# Editing a helical minibinder against a fern chalcone isomerase family protein

The surface this binder covers combines β-strands and loops, which carry several hydrophobic side chains, with a neighbouring helical stretch rich in charged ones. It belongs to a chalcone-flavonone isomerase family protein from Polypodiidae.

Target sequence: MASLDQQERVHDFEALEVEGVPFAPSIVAPGSSKALVLGGAGDRGLEINGNYIKFTAIGIYVEEGVIPHLSPKLSGKTVEELCDKELLFEELLSAPFEKFVRVVFLVPLSGPQYSEKVLERIGVQALYTELQDEHKQQFLEIFKAESFPPRSSVLLSFSKEGLKVAFTKGNDIPEKPVAVIEDETFGEAVLATIIWKEGVSPAAKVSLAERLSKYF

Starting binder, 91 residues: GIEERIAELEAKMAAVEEEAKPVDARFMKIYNKMKKLEALGDDSKKIQDELEKTKAKLLLAKIKVFKVHMEEDIIDFKIKKAEAELAAARQ

Predicted structure:
């Protein structure tokens, strides 16, 4: 009897919806052949007079193989422990697996406004202090002529090849990136602005911890 | 020292928060107008035109809120980082 366990034993990552933005349970990132699963999703917003106003929705995708890679160190820890001490995010940031982040704008922003703030946050974070100026300039140039109307996305792929960037106006994921910054450390610095200490979406980090820790 | 840096950052945060008050207030005024127009429904061209105009103003106001929020977020991060450094130094 063929095992039903093969259909039920695998990580069952459900789709998430944040502010009406659907995040599919699995995608293939631009320039990749690997399927990635939705590790978590969350918003970035601000409370104004009892109303929580949201500016972006963020989905974070990872290779399924990251889970058994992380399990030996992280099994048995609570979501609170994983988040409060950055235990999950330290291990995830350094893990040699592809990650992908989709940032959906809920308010329009120009490319320079987005990319300049990313670089500013990298500097404040000071986790990566030896980044090359040429890579920072490449990053700014990728965004120089871009504008992001509501519901458009910045697509960021992280791998040993470095940082791949793409854009979409809808929910589709293009097959190819529009640019590659061939420096893994620069990619890690960008990813850290999202998943490290004081990352831009605490909700996305909690989502990651909740969903991944189910399978440690 | 670290304590002096935290005090300086807290003063900068207070200044940015004061700058943000009129920006937030204008956003909420336009937002509430939009909600009132939506509640009236779509029973005349005049209401539809005013709703469209109000939505355009709301978008511009929301951009200003986002820009101020991004600045507040950076300052808050600096404060939290400095506070962690102080706690570590006091162990």
């Amino acid at each position: 009897m063929a095992s039903l366990d093969q259909q039920e034993r695998v990580h069952d990552f459900e789709a998430l919806e944040v502010e009406g933005v659907p995040f599919a349970p699995s995608i293939v990132a631009p320039g990749s052949s690997k399927a990635l699963v939705l590790g978590g999703a969350g918003d970035r917003g601000l409370e104004i007079n009892g109303n929580y106003i949201k500016f972006t929705a963020i989905g974070i995708y990872v290779e399924e193989g990251v889970i058994p890679h992380l399990s030996p160190k992280l099994s048995g820890k609570t979501v609170e422990e994983l988040c409060d001490k950055e235990l999950l995010f330290e291990e995830l940031l350094s893990a040699p697996f592809e990650k992908f982040v989709r940032v959906v704008f809920l308010v329009p922003l120009s490319g320079p406004q987005y990319s300049e703030k990313v670089l500013e946050r990298i500097g404040v974070q000071a986790l990566y202090t030896e980044l090359q100026d040429e890579h920072k300039q490449q990053f700014l140039e990728i965004f120089k002529a871009e504008s992001f109307p509501p519901r458009s996305s910045v697509l960021l792929s992280f791998s040993k090849e470095g940082l791949k960037v793409a854009f979409t106006k809808g929910n589709d994921i293009p097959e190819k990136p529009v640019a590659v910054i061939e420096d893994e450390t620069f990619g890690e610095a960008v990813l850290a602005t999202i998943i490290w200490k004081e990352g831009v979406s605490p909700a996305a980090k909690v989502s990651l911890a909740e969903r991944l820790s189910k399978y440690f | 020292g670290i304590e002096e840096r935290i005090a300086e950052l807290e003063a900068k945060m207070a200044a940015v928060e004061e700058e943000a008050k009129p920006v937030d207030a204008r956003f909420m005024k336009i937002y509430n107008k939009m909600k009132k127009l939506e509640a009236l429904g779509d029973d005349s061209k005049k209401i539809q035109d005013e709703l469209e105009k109000t939505k355009a103003k709301l978008l511009l106001a929301k951009i200003k809120v986002f820009k101020v929020h991004m600045e507040e977020d950076i300052i808050d991060f600096k404060i939290k980082k400095a506070e962690a450094e102080l706690a570590a130094a006091r162990q």

All structures and outcomes here are computed rather than measured, with each effect judged by comparing predicted interfaces.

The binder's second helix makes most of the contacts, running from target P108 past F55 and R44 to V124, while its first helix meets target I48 and I53. Each mutant is made from the current lead, initially the starting binder, and compared with it.

## D73Y

Predicted binding after D73Y is worse than that of the current lead. Binder D73, on the second helix, forms salt bridges with target R44 and R121. Tyrosine removes the negative charge and adds bulk. Either could be responsible, but the mutant cannot be placed reliably on the target, so its contacts are unknown.

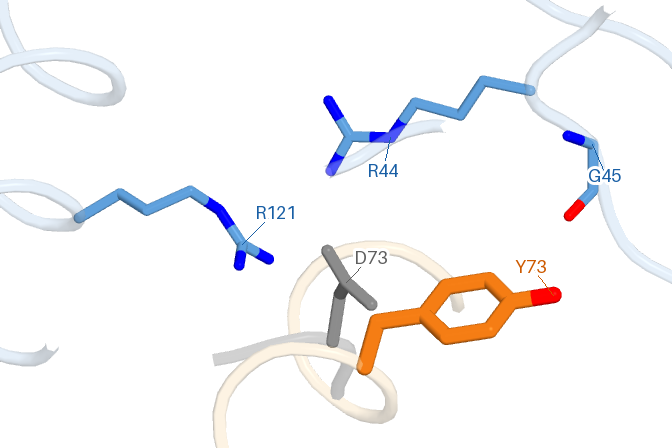
D73Y laid onto the lead's pose, with the old side chain gray, the new one orange and target R44, G45 and R121 blue. In every panel, a dashed line is a polar contact in that particular model; the text counts only contacts that most of the models share.

## K81L

The modelled interface with K81L is likely worse than the current lead's. Binder K81, late in the second helix, donates a hydrogen bond to the backbone of target V124. Leucine's side chain cannot do that, which may explain the loss, although there is no trustworthy pose to check.

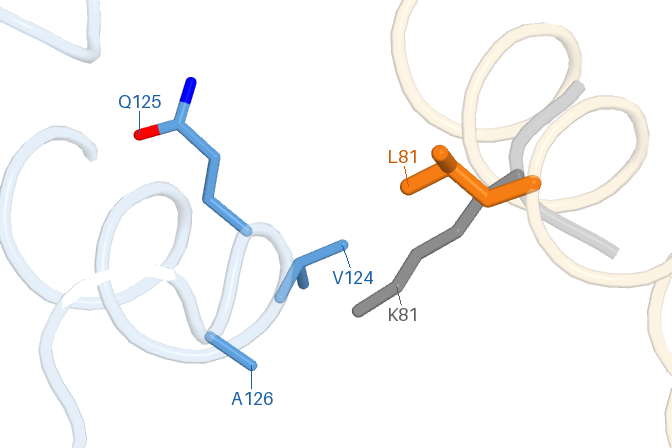
K81L overlaid on the lead's pose beside target V124, Q125 and A126.

## D73I

D73I is expected to leave a weaker binder. Isoleucine cannot pair with target R44 and R121, and the binding geometry is again uncertain. Since aromatic and aliphatic replacements both do worse, the missing carboxylate is the likely common cause.

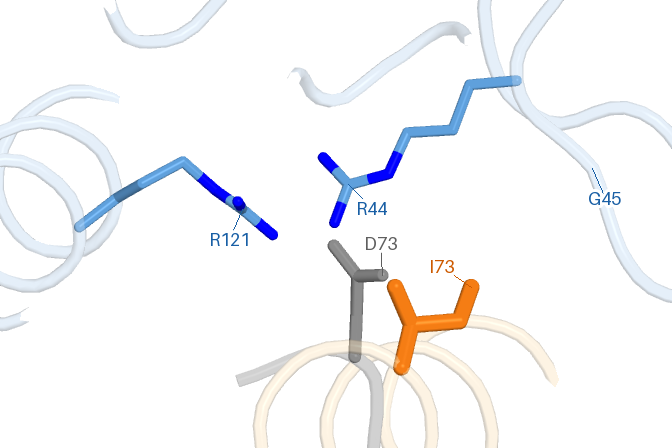
D73I placed in the lead's pose near target R44, G45 and R121.

## M28K

Predicted binding with M28K holds. Binder M28, on the first helix, rests against target I48, whereas lysine finds no consistent partner. The binder shifts, gaining contacts such as binder H69 with target I48 and losing others such as binder I74 with target R121. These changes may offset each other, and the starting binder remains the lead.

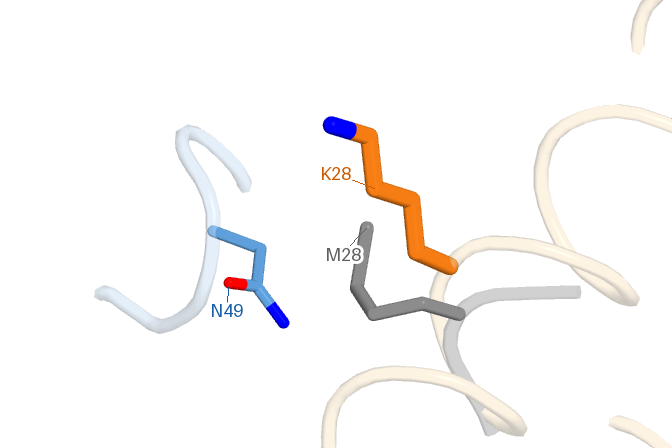
M28K near target N49, with the old binder laid onto the new pose.

## F77L

Computed binding after F77L is far better than that of the current lead. Binder F77, on the second helix, lies against target R121, V124, Q125 and E198, and leucine keeps all of these except Q125. The contacts alone do not explain so large a gain. Possibly a smaller aliphatic group fits better than a rigid ring between the valine and the stems of the charged residues. F77L is carried forward.

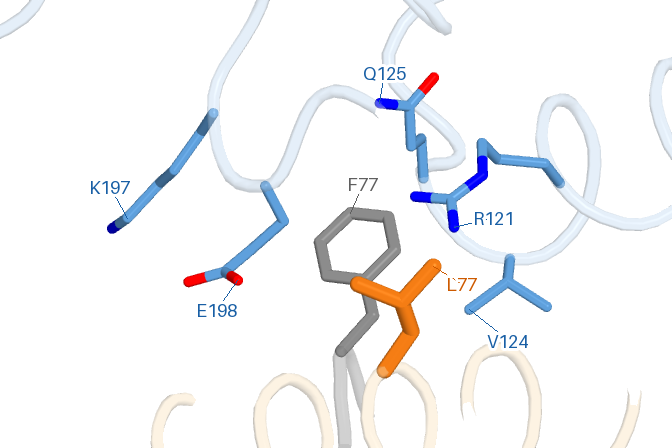
F77L among target R121, V124, Q125, K197 and E198.

## F66L

With F66L, the predicted interface is likely far worse than the current lead's. Binder F66 sits centrally, touching target R44, F55, T56, V107 and L109, while leucine reaches only F55. Binder K62 also loses its contact with target F55 and its hydrogen bond to the target K54 backbone. Here leucine seems too small to span the site.

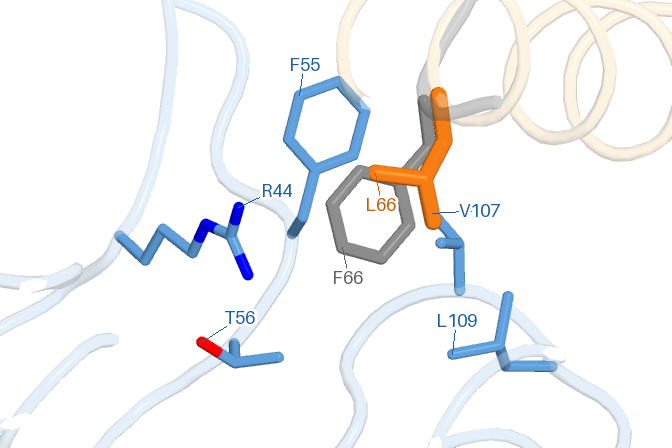
F66L with target R44, F55, T56, V107 and L109.

## I63G

I63G yields a stronger binder in the prediction. Binder I63, on the second helix, presses against the target loop at V107 and P108, which glycine only grazes. Glycine normally destabilizes a helix, so one possible reading is that removing bulk lets the helix settle more comfortably against the loop. The current lead becomes F77L+I63G.

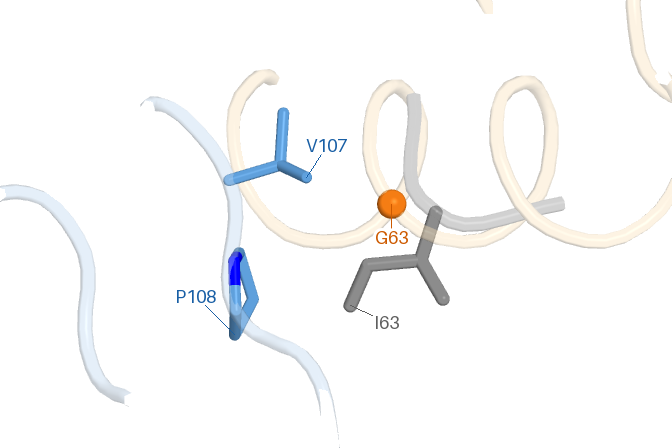
I63G beside target V107 and P108.

## F66P

Modelled binding with F66P worsens sharply. The ring that spans target R44, F55, T56, V107 and L109 is gone, and no dependable pose emerges. Proline also lacks the backbone NH needed for helical hydrogen bonding, so it may distort the main binding helix.

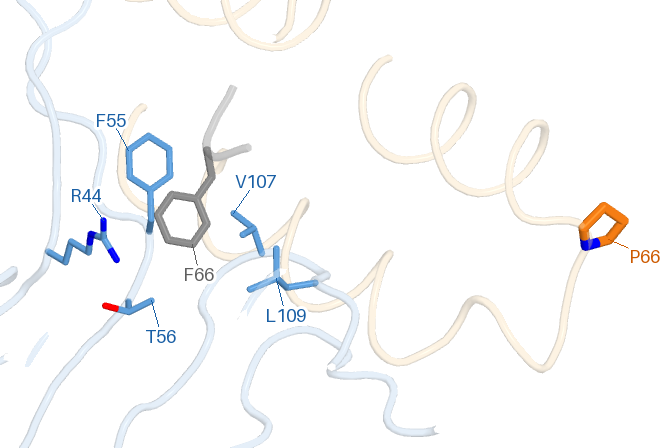
F66P superimposed on the lead's pose with target R44, F55, T56, V107 and L109.

## L59V

Predicted binding after L59V is on par with that of the current lead. Binder L59, at one end of the interface, now contacts target P150, and valine does the same. The shorter side chain appears sufficient, but the lead keeps leucine.

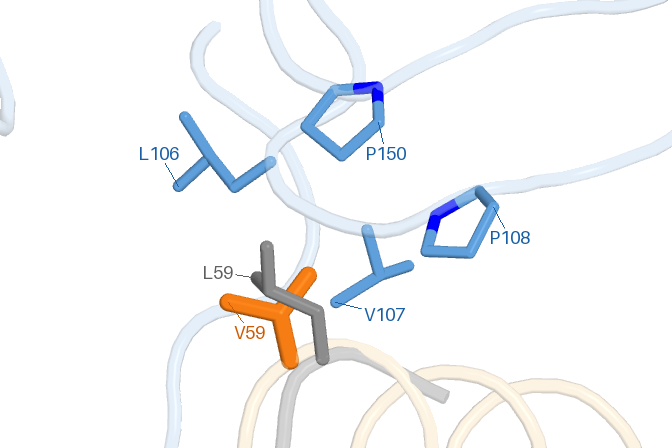
L59V near target L106, V107, P108 and P150.

## K67A

The computed interface with K67A is likely equal to the current lead's. Binder K67, on the second helix, lies along target L109 and Q113, while alanine just brushes Q113. The lysine forms no salt bridge with the target, and its packing apparently adds little. The edit is not kept.

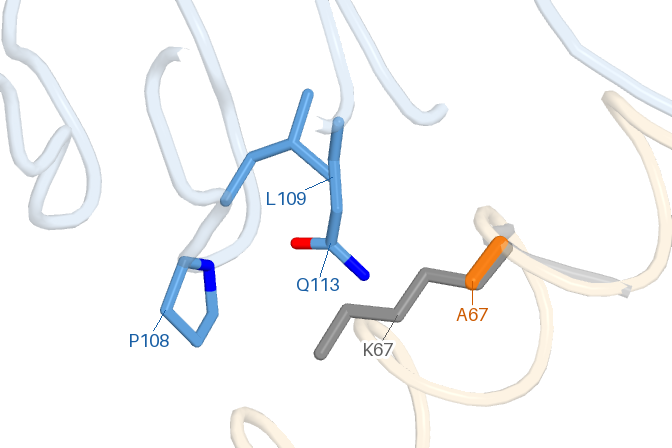
K67A beside target P108, L109 and Q113.

## I74Q

I74Q gives a weaker predicted binder. Binder I74 sits against E120 and R121 on the target helix, and glutamine retains only E120. Charged residues have nonpolar stems, which a hydrophobic side chain probably covers better than a polar amide does.

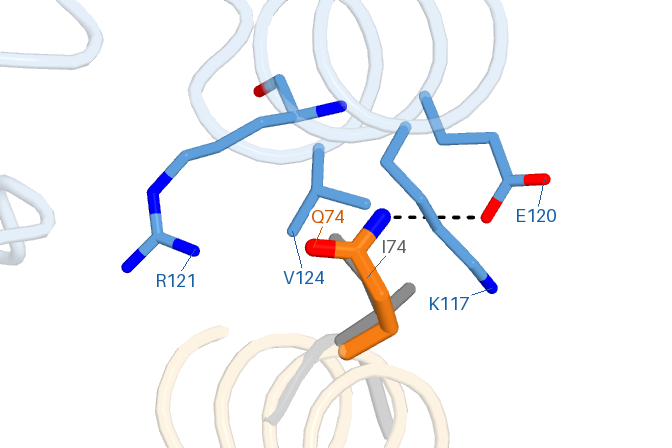
I74Q facing target K117, E120, R121 and V124.

## L59P

Binding with L59P is predicted to hold. Leucine's contact with target P150 gives way to glancing contacts with V107, P108 and P150. That even proline is tolerated suggests the interface depends little on this position. The lead is unchanged.

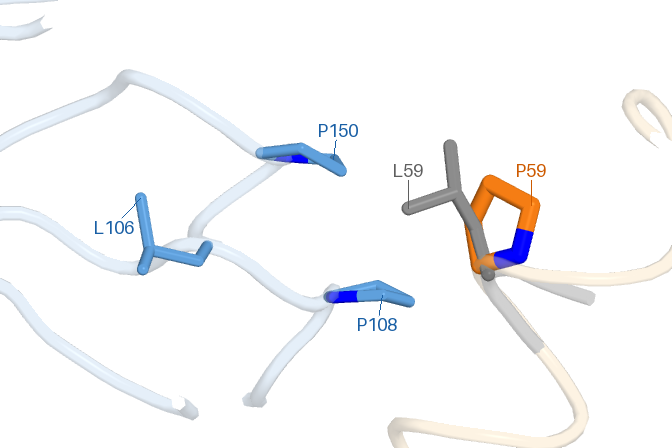
L59P near target L106, P108 and P150.

## L60R

Expected binding after L60R is about level with the current lead's. Binder L60 only skims target P108, and arginine makes no lasting contact. This second-helix position seems too peripheral for the added charge to matter, and leucine stays.

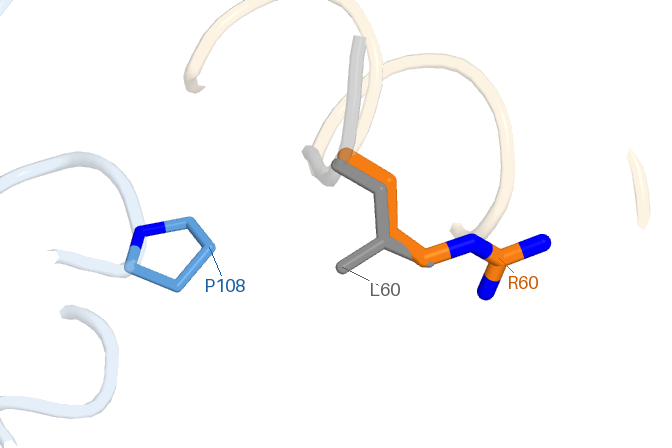
L60R beside target P108.

## F66Y

The modelled interface with F66Y is likely worse than the current lead's. Tyrosine keeps the phenylalanine's contacts and adds a hydrogen bond to target R44. Elsewhere, binder K80 gains packing against target E198, and binder K67 loses target Q113. These contacts do not readily explain the decline. Perhaps stripping water from the hydroxyl costs more than the new bond repays.

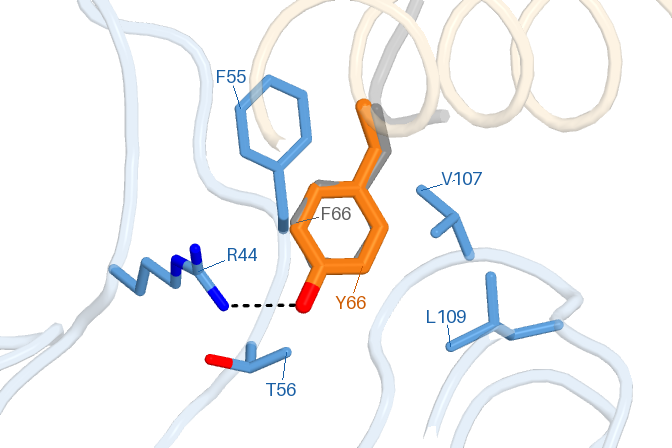
F66Y among target R44, F55, T56, V107 and L109.

## K80D

K80D leaves an about equally good binder in the prediction. Binder K80 forms a salt bridge with target E198, whereas aspartate puts two negative charges close together. The pair lies near the end of the interface, where water may screen both attraction and repulsion. The lead retains lysine.

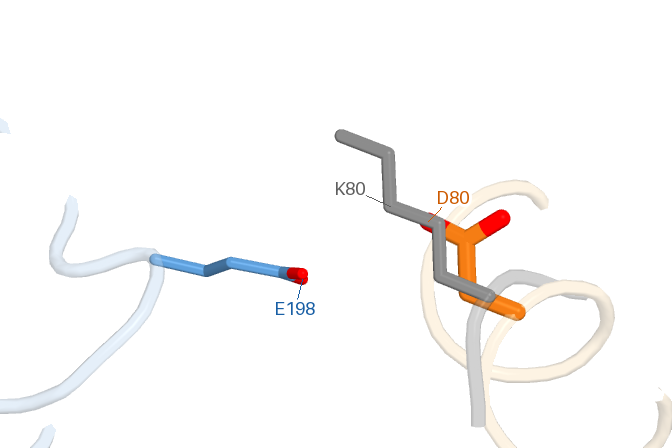
K80D next to target E198.

## I74V

Computed binding with I74V holds. Like glutamine, valine keeps target E120 and loses R121, so that lost contact alone cannot explain the I74Q result. Hydrophobic character probably matters more here than reach. The edit is not carried forward.

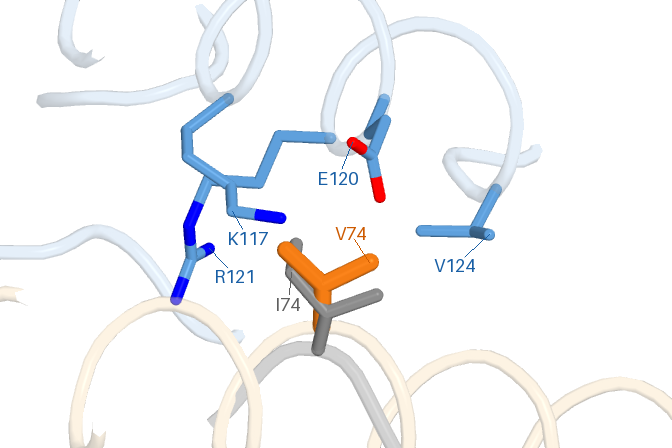
I74V facing target K117, E120, R121 and V124.

## F77L+I63G

The best design overall is F77L+I63G, which has a confidently modelled interface and is predicted to bind far better than the start.

Final sequence: GIEERIAELEAKMAAVEEEAKPVDARFMKIYNKMKKLEALGDDSKKIQDELEKTKAKLLLAKGKVFKVHMEEDIIDLKIKKAEAELAAARQ

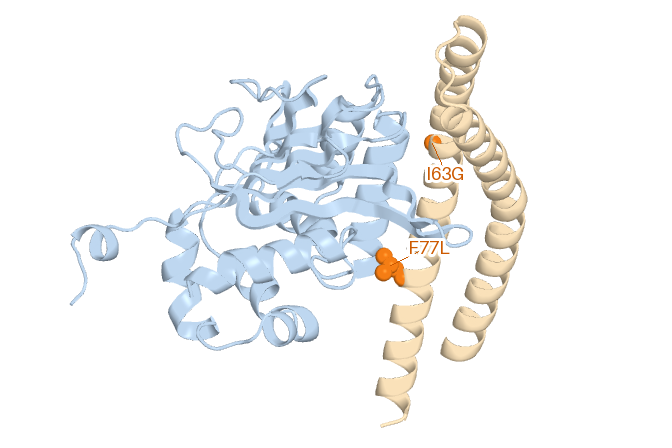
The final complex, with the target pale blue, the binder pale orange and the F77L+I63G edits marked by orange spheres.

## What this target wants from a binder

The predictions favor a helix anchored by phenylalanine at binder position 66, over target F55, V107 and L109, and by aspartate at 73, paired with target R44 and R121. They prefer leucine to phenylalanine at binder position 77 and glycine to isoleucine at 63, and they accept either isoleucine or valine at 74. Lysine outperforms leucine at 81, although that comparison comes from the starting binder and its hydrogen bond is absent from the final model.

The binder edits to avoid are leucine, proline or tyrosine at 66, uncharged bulky residues at 73 and glutamine at 74. Binder positions 28, 59, 60, 67 and 80 tolerate the replacements tried with little change in predicted binding.